Client: My target is a DUF4440 domain-containing protein from Lactobacillales, possibly just one domain of it: MMTIQETSQAIKEAILANDMTAVDYLVADNARFVHMGITFDKASEFEVFNTKKFIYKSIEVAKESVEDYGNTAIIYRKLKLTAVVNGNEVTNPFVVSEVFTRQSGDSWQMVASTYTRIAADFDDYQLL

The starting binder is a nanobody, numbered sequentially rather than by an antibody scheme: EVQLVESGGGLVQAGGSLRLSCVASGITDGLQFAAWYRQPPGNERDWVATIYFDITRYADSVKGRFTVSRDNAKNTLYLQMNSLEPEDTATYYCWDYLRDIWGQGTLVTVSS

Co-folded model of the target and the binder:
Amino acid sequence: MMTIQETSQAIKEAILANDMTAVDYLVADNARFVHMGITFDKASEFEVFNTKKFIYKSIEVAKESVEDYGNTAIIYRKLKLTAVVNGNEVTNPFVVSEVFTRQSGDSWQMVASTYTRIAADFDDYQLL
Amino acid sequence: EVQLVESGGGLVQAGGSLRLSCVASGITDGLQFAAWYRQPPGNERDWVATIYFDITRYADSVKGRFTVSRDNAKNTLYLQMNSLEPEDTATYYCWDYLRDIWGQGTLVTVSS
């Protein structure tokens, strides 16, 4: 049985390995993903990884906060994501939230993820 | 070094069409994450349309009339505007998300 943080870590490691089958297992079918203010369903989010339009190279986490509400948990991270976007490597600063719900049997699935690009200076930005 | 330049604005009658262009210089990745905004005279800048890879989204006020597209080889973002209304009168800006940069804008005036 994985904790919230272990579940989130497993998702992150699977994305970095481009193992979308492993990600699929840990992400709810009705999950929603937000980028640039656009809400994507699971199929649309996975398509960019499956077609290699978006390849994660590294995730450098500067700060993390875990909010546990019992059957729901939220992880906030201040991070830099290095990715290959349509063949070009870029690094961008984000606050990322991941929302998890407890399943039967005390396992967790991610039901939402939101990427918000940090407009302010990264070092000065306060996560919480 | 990286610049966005909008063009294609002008005066058009209601019901007409215009195609705006936003050319990016100093990049090679083709504006993968980009958006169009507009600022009506005396008002705040409003979101119009977003392109995220091949996925597009539109403000309700323009849905079905405006189409955003991209030509990766030319590093150019387009906004095709059809069935224009006087309420579409604004300065139109393109925005590149990855670099958080804006163009200078192109004025569209729609007359009755």
């Amino acid at each position: 049985m994985m904790t919230i943080q272990e579940t989130s870590q497993a998702i992150k490691e699977a994305i970095l390995a481009n193992d979308m089958t492993a990600v699929d297992y840990l992400v709810a079918d009705n999950a929603r993903f937000v980028h640039m203010g656009i809400t994507f369903d699971k199929a649309s989010e996975f398509e960019v990884f499956n077609t290699k339009k978006f390849i994660y190279k590294s995730i450098e986490v500067a700060k993390e906060s875990v909010e546990d509400y019992g059957n729901t948990a939220i992880i906030y991270r201040k991070l830099k994501l290095t990715a290959v976007v349509n063949g070009n490597e870029v690094t961008n600063p984000f606050v990322v939230s991941e929302v998890f719900t407890r399943q039967s049997g005390d396992s967790w699935q991610m039901v939402a993820s939101t990427y918000t690009r940090i407009a302010a200076d990264f070092d000065d930005y306060q996560l919480l | 070094e990286v610049q966005l330049v909008e063009s294609g604005g002008g005066l058009v009658q209601a019901g007409g069409s215009l195609r705006l262009s936003c050319v990016a210089s100093g990049i090679t990745d083709g504006l993968q994450f980009a958006a169009w905004y507009r600022q009506p005279p005396g008002n705040e800048r409003d979101w119009v349309a977003t392109i995220y890879f091949d996925i597009t989204r539109y403000a309700d006020s323009v849905k079905g009339r405006f189409t955003v597209s991209r030509d990766n080889a030319k590093n150019t973002l387009y906004l095709q505007m059809n069935s224009l209304e006087p309420e579409d009168t604004a300065t139109y800006y393109c925005w590149d998300y990855l670099r958080d940069i804006w163009g200078q804008g192109t004025l569209v005036t729609v007359s009755s």

Where do they meet?

Consultant: The target offers a largely hydrophobic surface, with Ile38, Phe40, Phe54, Val85, Val90 and Phe94 on strands, Val48 on a helix and Met36 in a loop. Its polar residues there include His35, Lys53, Asn86, Asn88 and Arg117. Every structure and binding change we discuss is computed, not measured.

Client: In the binder's CDR1, Asp29 rests against target Asn88. Is p.Asp29Thr predicted to bind more weakly than the starting design, or more strongly?

Consultant: Much more weakly, by prediction. No reliable binding pose emerges, so contacts cannot explain the loss. Threonine's branching near the backbone may constrain this loop awkwardly.

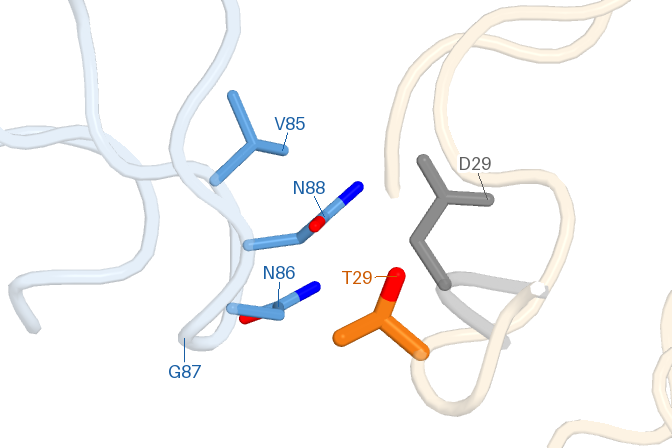
The site of p.Asp29Thr, with the old side chain gray, the new one orange, and target Val85, Asn86, Gly87 and Asn88 blue. Here and below, any dashes link polar atoms that lie close in one sampled model; a bond that most other predictions lack is treated as absent in the text.

Client: Take p.Asp29Gly + p.Ile55Val + p.Arg57Lys. Asp29 meets target Asn88, while Ile55 and Arg57 in CDR2 touch target Phe40 and Ile38, respectively. Does this candidate favour binding or disfavour it?

Consultant: It is predicted to favour binding and becomes the best design so far. Val55 and Lys57 keep those partners. New backbone hydrogen bonds link binder Gly29 to target Asn86, Thr28 to target Asn88, and Leu98 to target Asn92. Glycine's flexibility may let CDR1 settle closer, but the credit belongs to the combination.

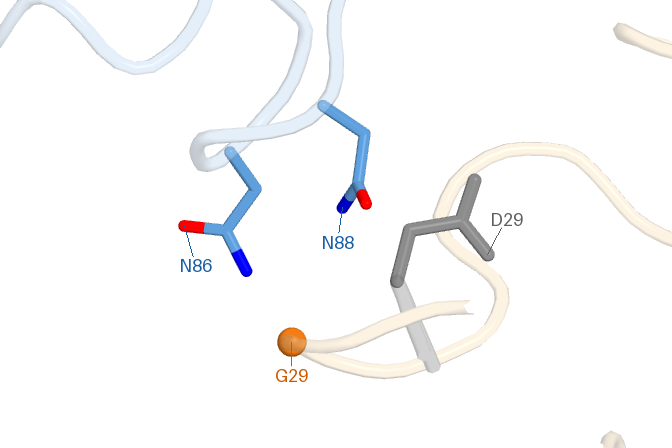
The p.Asp29Gly substitution beside target Asn86 and Asn88.

Client: Building on that, binder Phe33 in CDR1 contacts target Met36 and Val85. Should p.Phe33Leu be considered a gain-of-binding variant?

Consultant: Yes, it gains predicted binding, and we carry it forward. Leucine keeps Met36 but gives up Val85. A smaller hydrophobic side chain may sit more comfortably here, though its contacts alone don't explain the gain.

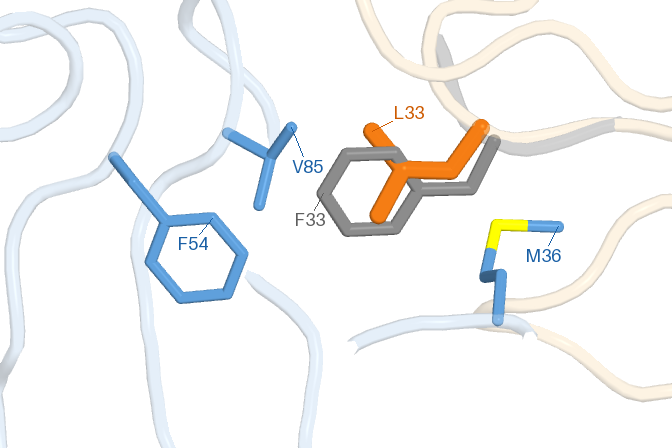
The p.Phe33Leu substitution with target Met36, Phe54 and Val85.

Client: Binder Gln32 touches target Asn86, Val55 lies against target Ile38 and Phe40, and Arg99 in CDR3 meets target Val90. How would you describe the impact of p.Gln32Asn + p.Val55Leu + p.Arg99Leu?

Consultant: Negative for predicted binding. Asn32 hydrogen-bonds to target Asn86 and binder Ile27 reaches target Asn88, but Gly29 loses its backbone bond. Leu55 holds Phe40 without Ile38, and Leu99 finds no lasting partner. The losses presumably outweigh the gains, with no single substitution identifiable as the cause.

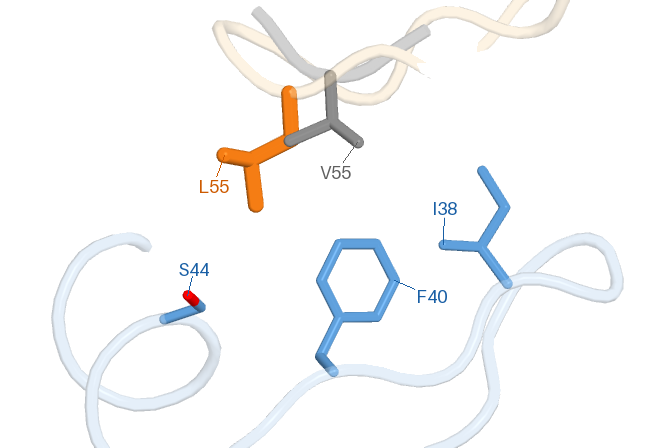
The p.Val55Leu substitution near target Ile38, Phe40 and Ser44.

Client: Binder Tyr52 in CDR2 nestles against target His35, Met36 and Phe40. Does p.Tyr52Ser confer improved recognition?

Consultant: No, modelled recognition worsens sharply. Serine only grazes target Ile38 and Phe40. Removing the broad aromatic ring probably leaves this part of the interface unfilled.

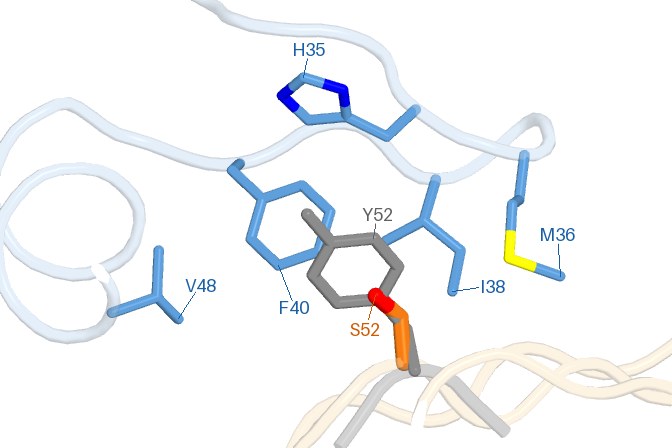
The p.Tyr52Ser substitution among target His35, Met36, Ile38, Phe40 and Val48.

Client: Binder Gln32 touches target Asn86, and Ala34 brushes target Met36. Leu98 in CDR3 covers target Val85 and Val90, its backbone bonding to target Asn92. True or false: p.Gln32Met + p.Ala34Gln + p.Leu98Arg would boost predicted affinity.

Consultant: False; predicted affinity drops steeply, and the complex has no dependable pose. Arginine would put a charge against hydrophobic valines, and glutamine needs more room than alanine. Either could hurt, as could the methionine.

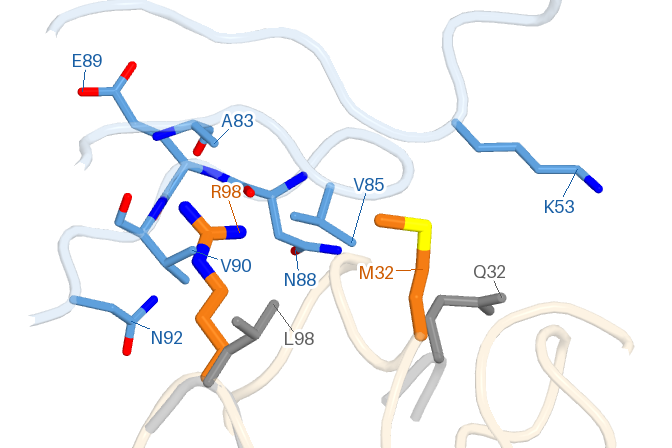
The p.Leu98Arg and p.Gln32Met substitutions, with the variant laid onto the earlier design's pose near target Val85, Asn88, Val90 and Asn92.

Client: Suppose only Leu98 changes, against those same valines and Asn92. Would p.Leu98Tyr be expected to bind more weakly than the best design so far, or more strongly?

Consultant: More weakly, the prediction suggests. Tyrosine keeps both valines and also packs against target Phe54 and Asn92, while its backbone bond moves from Asn92 to target Arg117. The larger ring may displace CDR3, so touching more of the target need not mean fitting better.

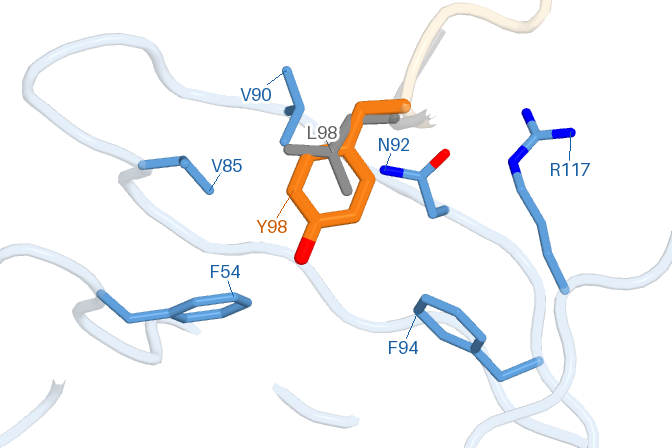
The p.Leu98Tyr substitution with target Phe54, Val85, Val90, Asn92 and Arg117.

Client: Binder Phe53 in CDR2 contacts target Val48, Lys53, Phe54 and Val85. Does p.Phe53Ile favour binding or disfavour it?

Consultant: The prediction disfavours it. Isoleucine retains Val48 and Lys53 but loses Phe54 and Val85. It is still hydrophobic, so its particular shape is the likelier problem.

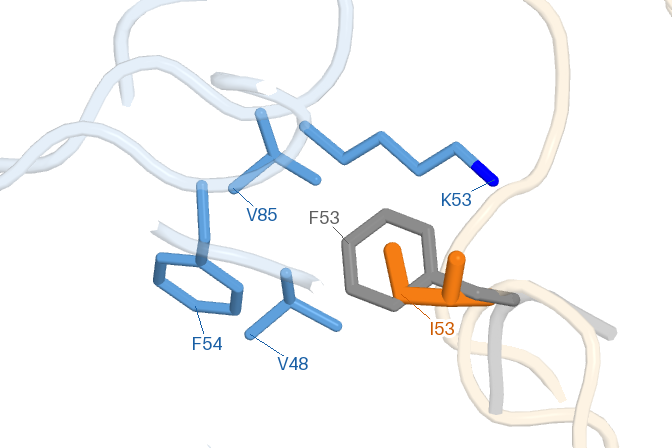
The p.Phe53Ile substitution facing target Val48, Lys53, Phe54 and Val85.

Client: Binder Tyr97 in CDR3 lies against target Met36, Phe94 and Arg117, with a backbone bond to that arginine. Phe53 and Leu98 have the partners just described. Is p.Phe53Met + p.Tyr97Trp + p.Leu98Thr a gain-of-binding variant?

Consultant: No, it loses a great deal of predicted binding. Met53 keeps only target Lys53 and Phe54. Trp97 retains the backbone bond but stops packing against Arg117, and Thr98 lets go of Val85. Binder Leu33 swaps target Met36 for Phe54 and Val85, and Tyr52 also reaches Phe54. This reshuffling suggests a poorer overall fit, without singling out a culprit.

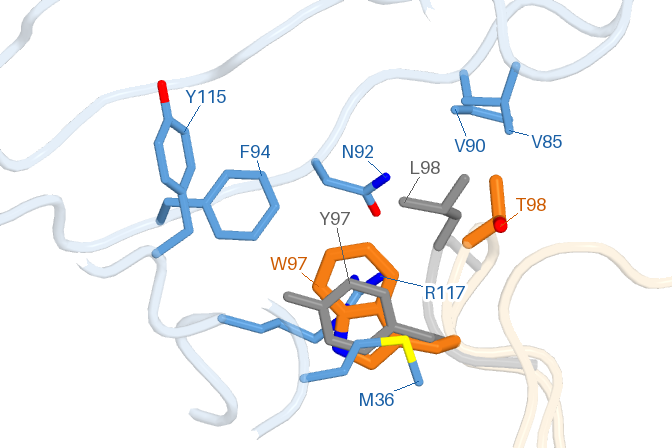
The p.Tyr97Trp and p.Leu98Thr substitutions near target Met36, Val85, Val90, Phe94 and Arg117.

Client: Back to binder Tyr52, against target His35, Met36 and Phe40. What is the impact of p.Tyr52Ala?

Consultant: Negative, the prediction says. Alanine makes only glancing contact with target Met36, Ile38 and Phe40. Binder Tyr97 loses target Phe94, and binder Asp54 comes close to target Glu47, a like charge. The missing ring seems to unsettle contacts well beyond its own position.

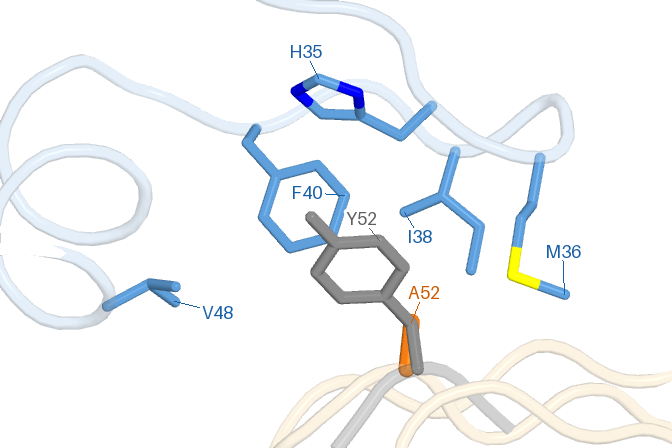
The p.Tyr52Ala substitution among target His35, Met36, Ile38, Phe40 and Val48.

Client: Does replacing that same ring with an acid, p.Tyr52Asp, improve recognition?

Consultant: No, computed recognition worsens. The nanobody adopts a different pose, with Asp52 touching target Val90 and hydrogen-bonding to target Asn92. A short, charged side chain probably cannot stand in for tyrosine against Met36 and Phe40.

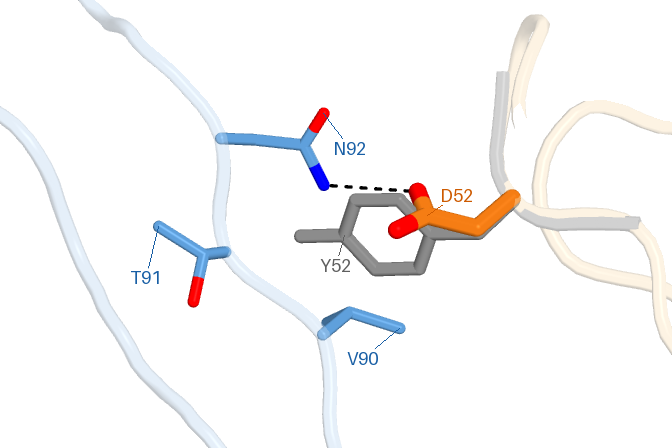
The p.Tyr52Asp substitution near target Val90, Thr91 and Asn92, with the old binder laid onto the new pose.

Client: Binder Gln32 rests on target Asn86. True or false: p.Gln32Arg would raise computed affinity.

Consultant: False; expected affinity falls a long way. Arginine still touches Asn86, but binder Leu98 loses target Val90. The added length and charge may disturb neighbouring packing, although so small a contact change hardly accounts for the drop.

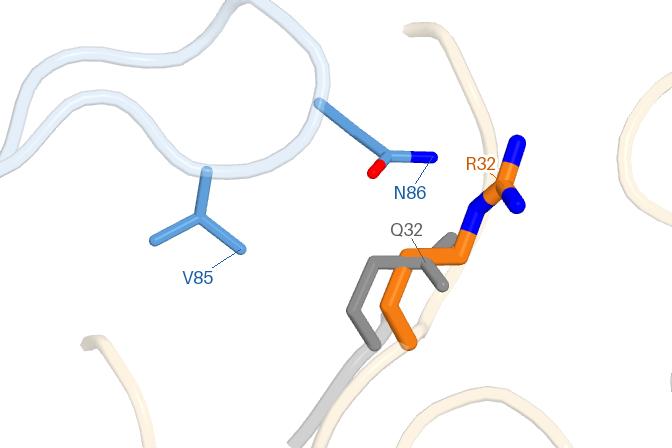
The p.Gln32Arg substitution beside target Val85 and Asn86.

Client: Binder Ile51 in CDR2 only skims target Met36. Is p.Ile51Trp predicted to bind more weakly or more strongly?

Consultant: Far more weakly, according to the prediction. Tryptophan makes no consistent target contact, and binder Gly29 loses its bond to target Asn86. This position usually points into a nanobody's own core, so extra bulk may distort the loops.

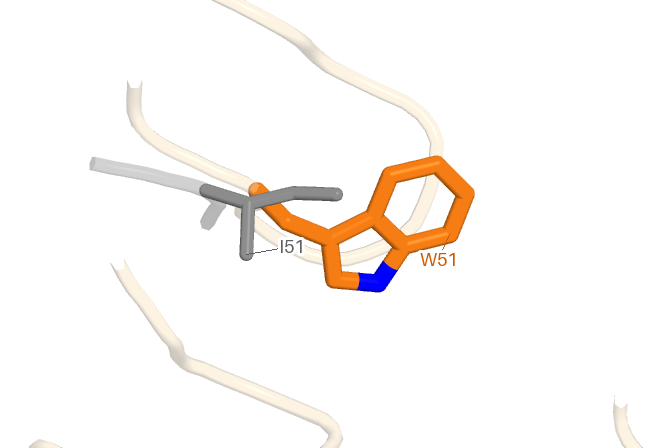
The p.Ile51Trp substitution, with no target residue close enough to be drawn.

Client: Return to binder Phe53, against target Val48, Lys53, Phe54 and Val85. Does p.Phe53Val favour binding or disfavour it?

Consultant: It favours predicted binding and is now the best design so far. Valine gives up Val85 but, unlike isoleucine, keeps Phe54. Binder Leu33 also reaches target Phe54, framework Trp47 meets target Ile38, and Tyr52 hydrogen-bonds to target His35. The bonds from binder Gly29 to target Asn86 and from Lys57 to the target's Gly37 backbone disappear. The compact side chain may let its neighbours seat more closely.

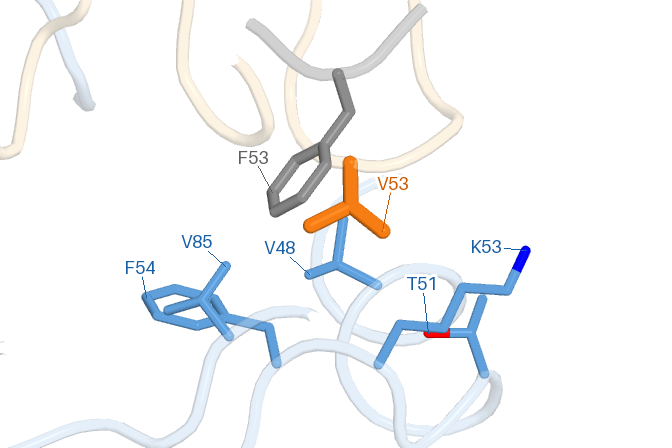
The p.Phe53Val substitution with target Val48, Thr51, Lys53, Phe54 and Val85.

Client: In that design, binder Val55 touches target Phe40, Ser44, Glu47 and Val48. Should p.Val55Tyr count as gaining binding?

Consultant: No, the computed loss is large. Tyrosine keeps Phe40 and Ser44 and hydrogen-bonds to Glu47, but loses Val48. Binder Gln32 and Lys57 gain bonds to target Asn86 and Gly37, respectively. However, Tyr52 loses its bonds to target His35 and Glu45, and Trp47 leaves Ile38. The ring probably pries CDR2 out of its close fit.

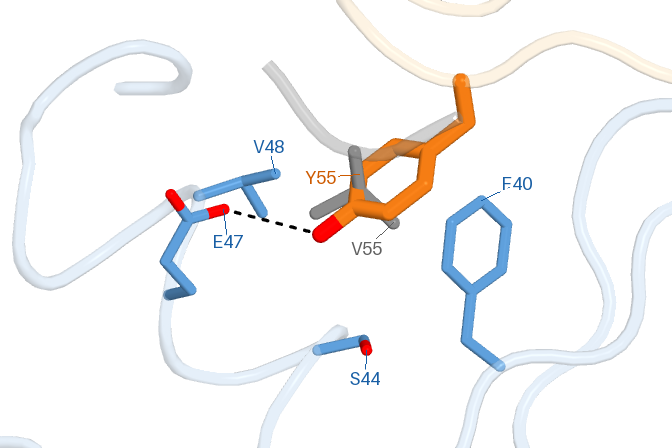
The p.Val55Tyr substitution beside target Phe40, Ser44, Glu47 and Val48.

Client: Binder Tyr97 still packs against target Met36, Phe94 and Arg117, its backbone bonded to the arginine. How would you describe the impact of p.Tyr97Phe?

Consultant: Strongly negative in the prediction, with no trustworthy pose. Only a hydroxyl is removed, which suggests that group matters. The known hydrogen bond comes from the backbone, however, so the contacts don't reveal why.

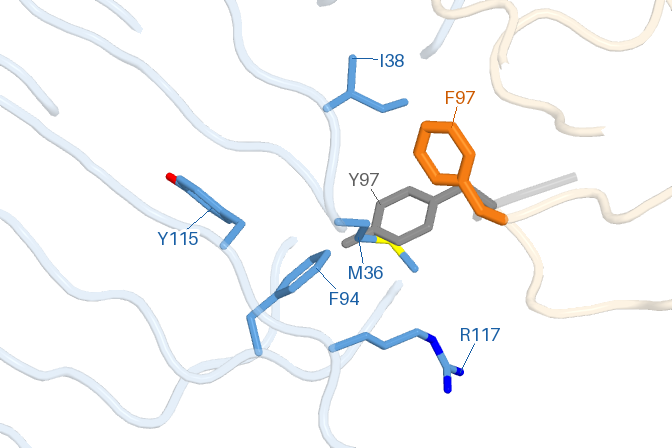
The p.Tyr97Phe substitution near target Met36, Ile38, Phe94, Tyr115 and Arg117.

Client: Binder Asp54 in CDR2 forms a salt bridge with target Lys53. Does p.Asp54Trp confer improved recognition?

Consultant: No, predicted recognition is much worse, and the binding pose is uncertain. Tryptophan cannot form that salt bridge, and its bulk may also crowd the target's helix.

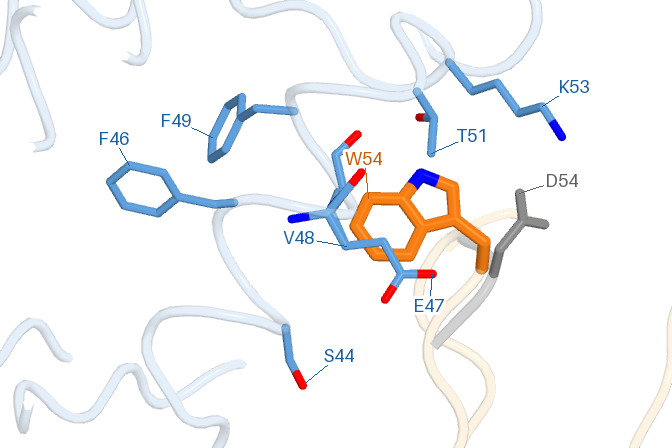
The p.Asp54Trp substitution, with the variant laid onto the earlier design's pose near target Glu47, Val48, Thr51 and Lys53.

Client: Which design comes out best overall?

Consultant: The one carrying p.Asp29Gly + p.Phe33Leu + p.Phe53Val + p.Ile55Val + p.Arg57Lys. It is predicted to bind far better than the start, with a confidently modelled interface.

Its sequence is: EVQLVESGGGLVQAGGSLRLSCVASGITGGLQLAAWYRQPPGNERDWVATIYVDVTKYADSVKGRFTVSRDNAKNTLYLQMNSLEPEDTATYYCWDYLRDIWGQGTLVTVSS

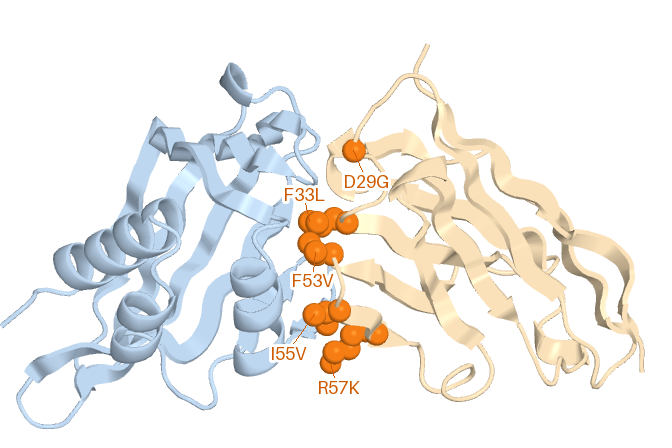
The whole final complex, with the target pale blue, the binder pale orange, and side chains that differ from the start as orange spheres.

Client: So what does this target want from a binder?

Consultant: The predictions favour tyrosines at binder positions 52 and 97, with modestly sized hydrophobic residues around them. Tyr52 spreads across target Met36, Phe40, Val48 and Phe54 and hydrogen-bonds to target His35 and Glu45. Tyr97 covers target Met36, Phe94 and Arg117.

Leu33 suits target Met36 and Phe54, Val53 fits against target Val48 and Phe54, and Leu98 covers target Val85 and Val90. Val55 sits between target Phe40 and the helix, though it arrives together with Gly29 and Lys57, so their separate benefits are unknown. Among polar contacts, the favoured design pairs binder Asp54 with target Lys53 and Asp100 with target Arg117, while Thr28 hydrogen-bonds to target Asn88.

The predictions argue against shrinking Tyr52, removing Tyr97's hydroxyl, or placing large rings at binder positions 51, 54, 55 or 98. Threonine at 29 and arginine at 32 also fare poorly. Exact shape appears to matter as much as chemical class: at binder position 53, valine improves predicted binding while isoleucine, just one carbon larger, weakens it.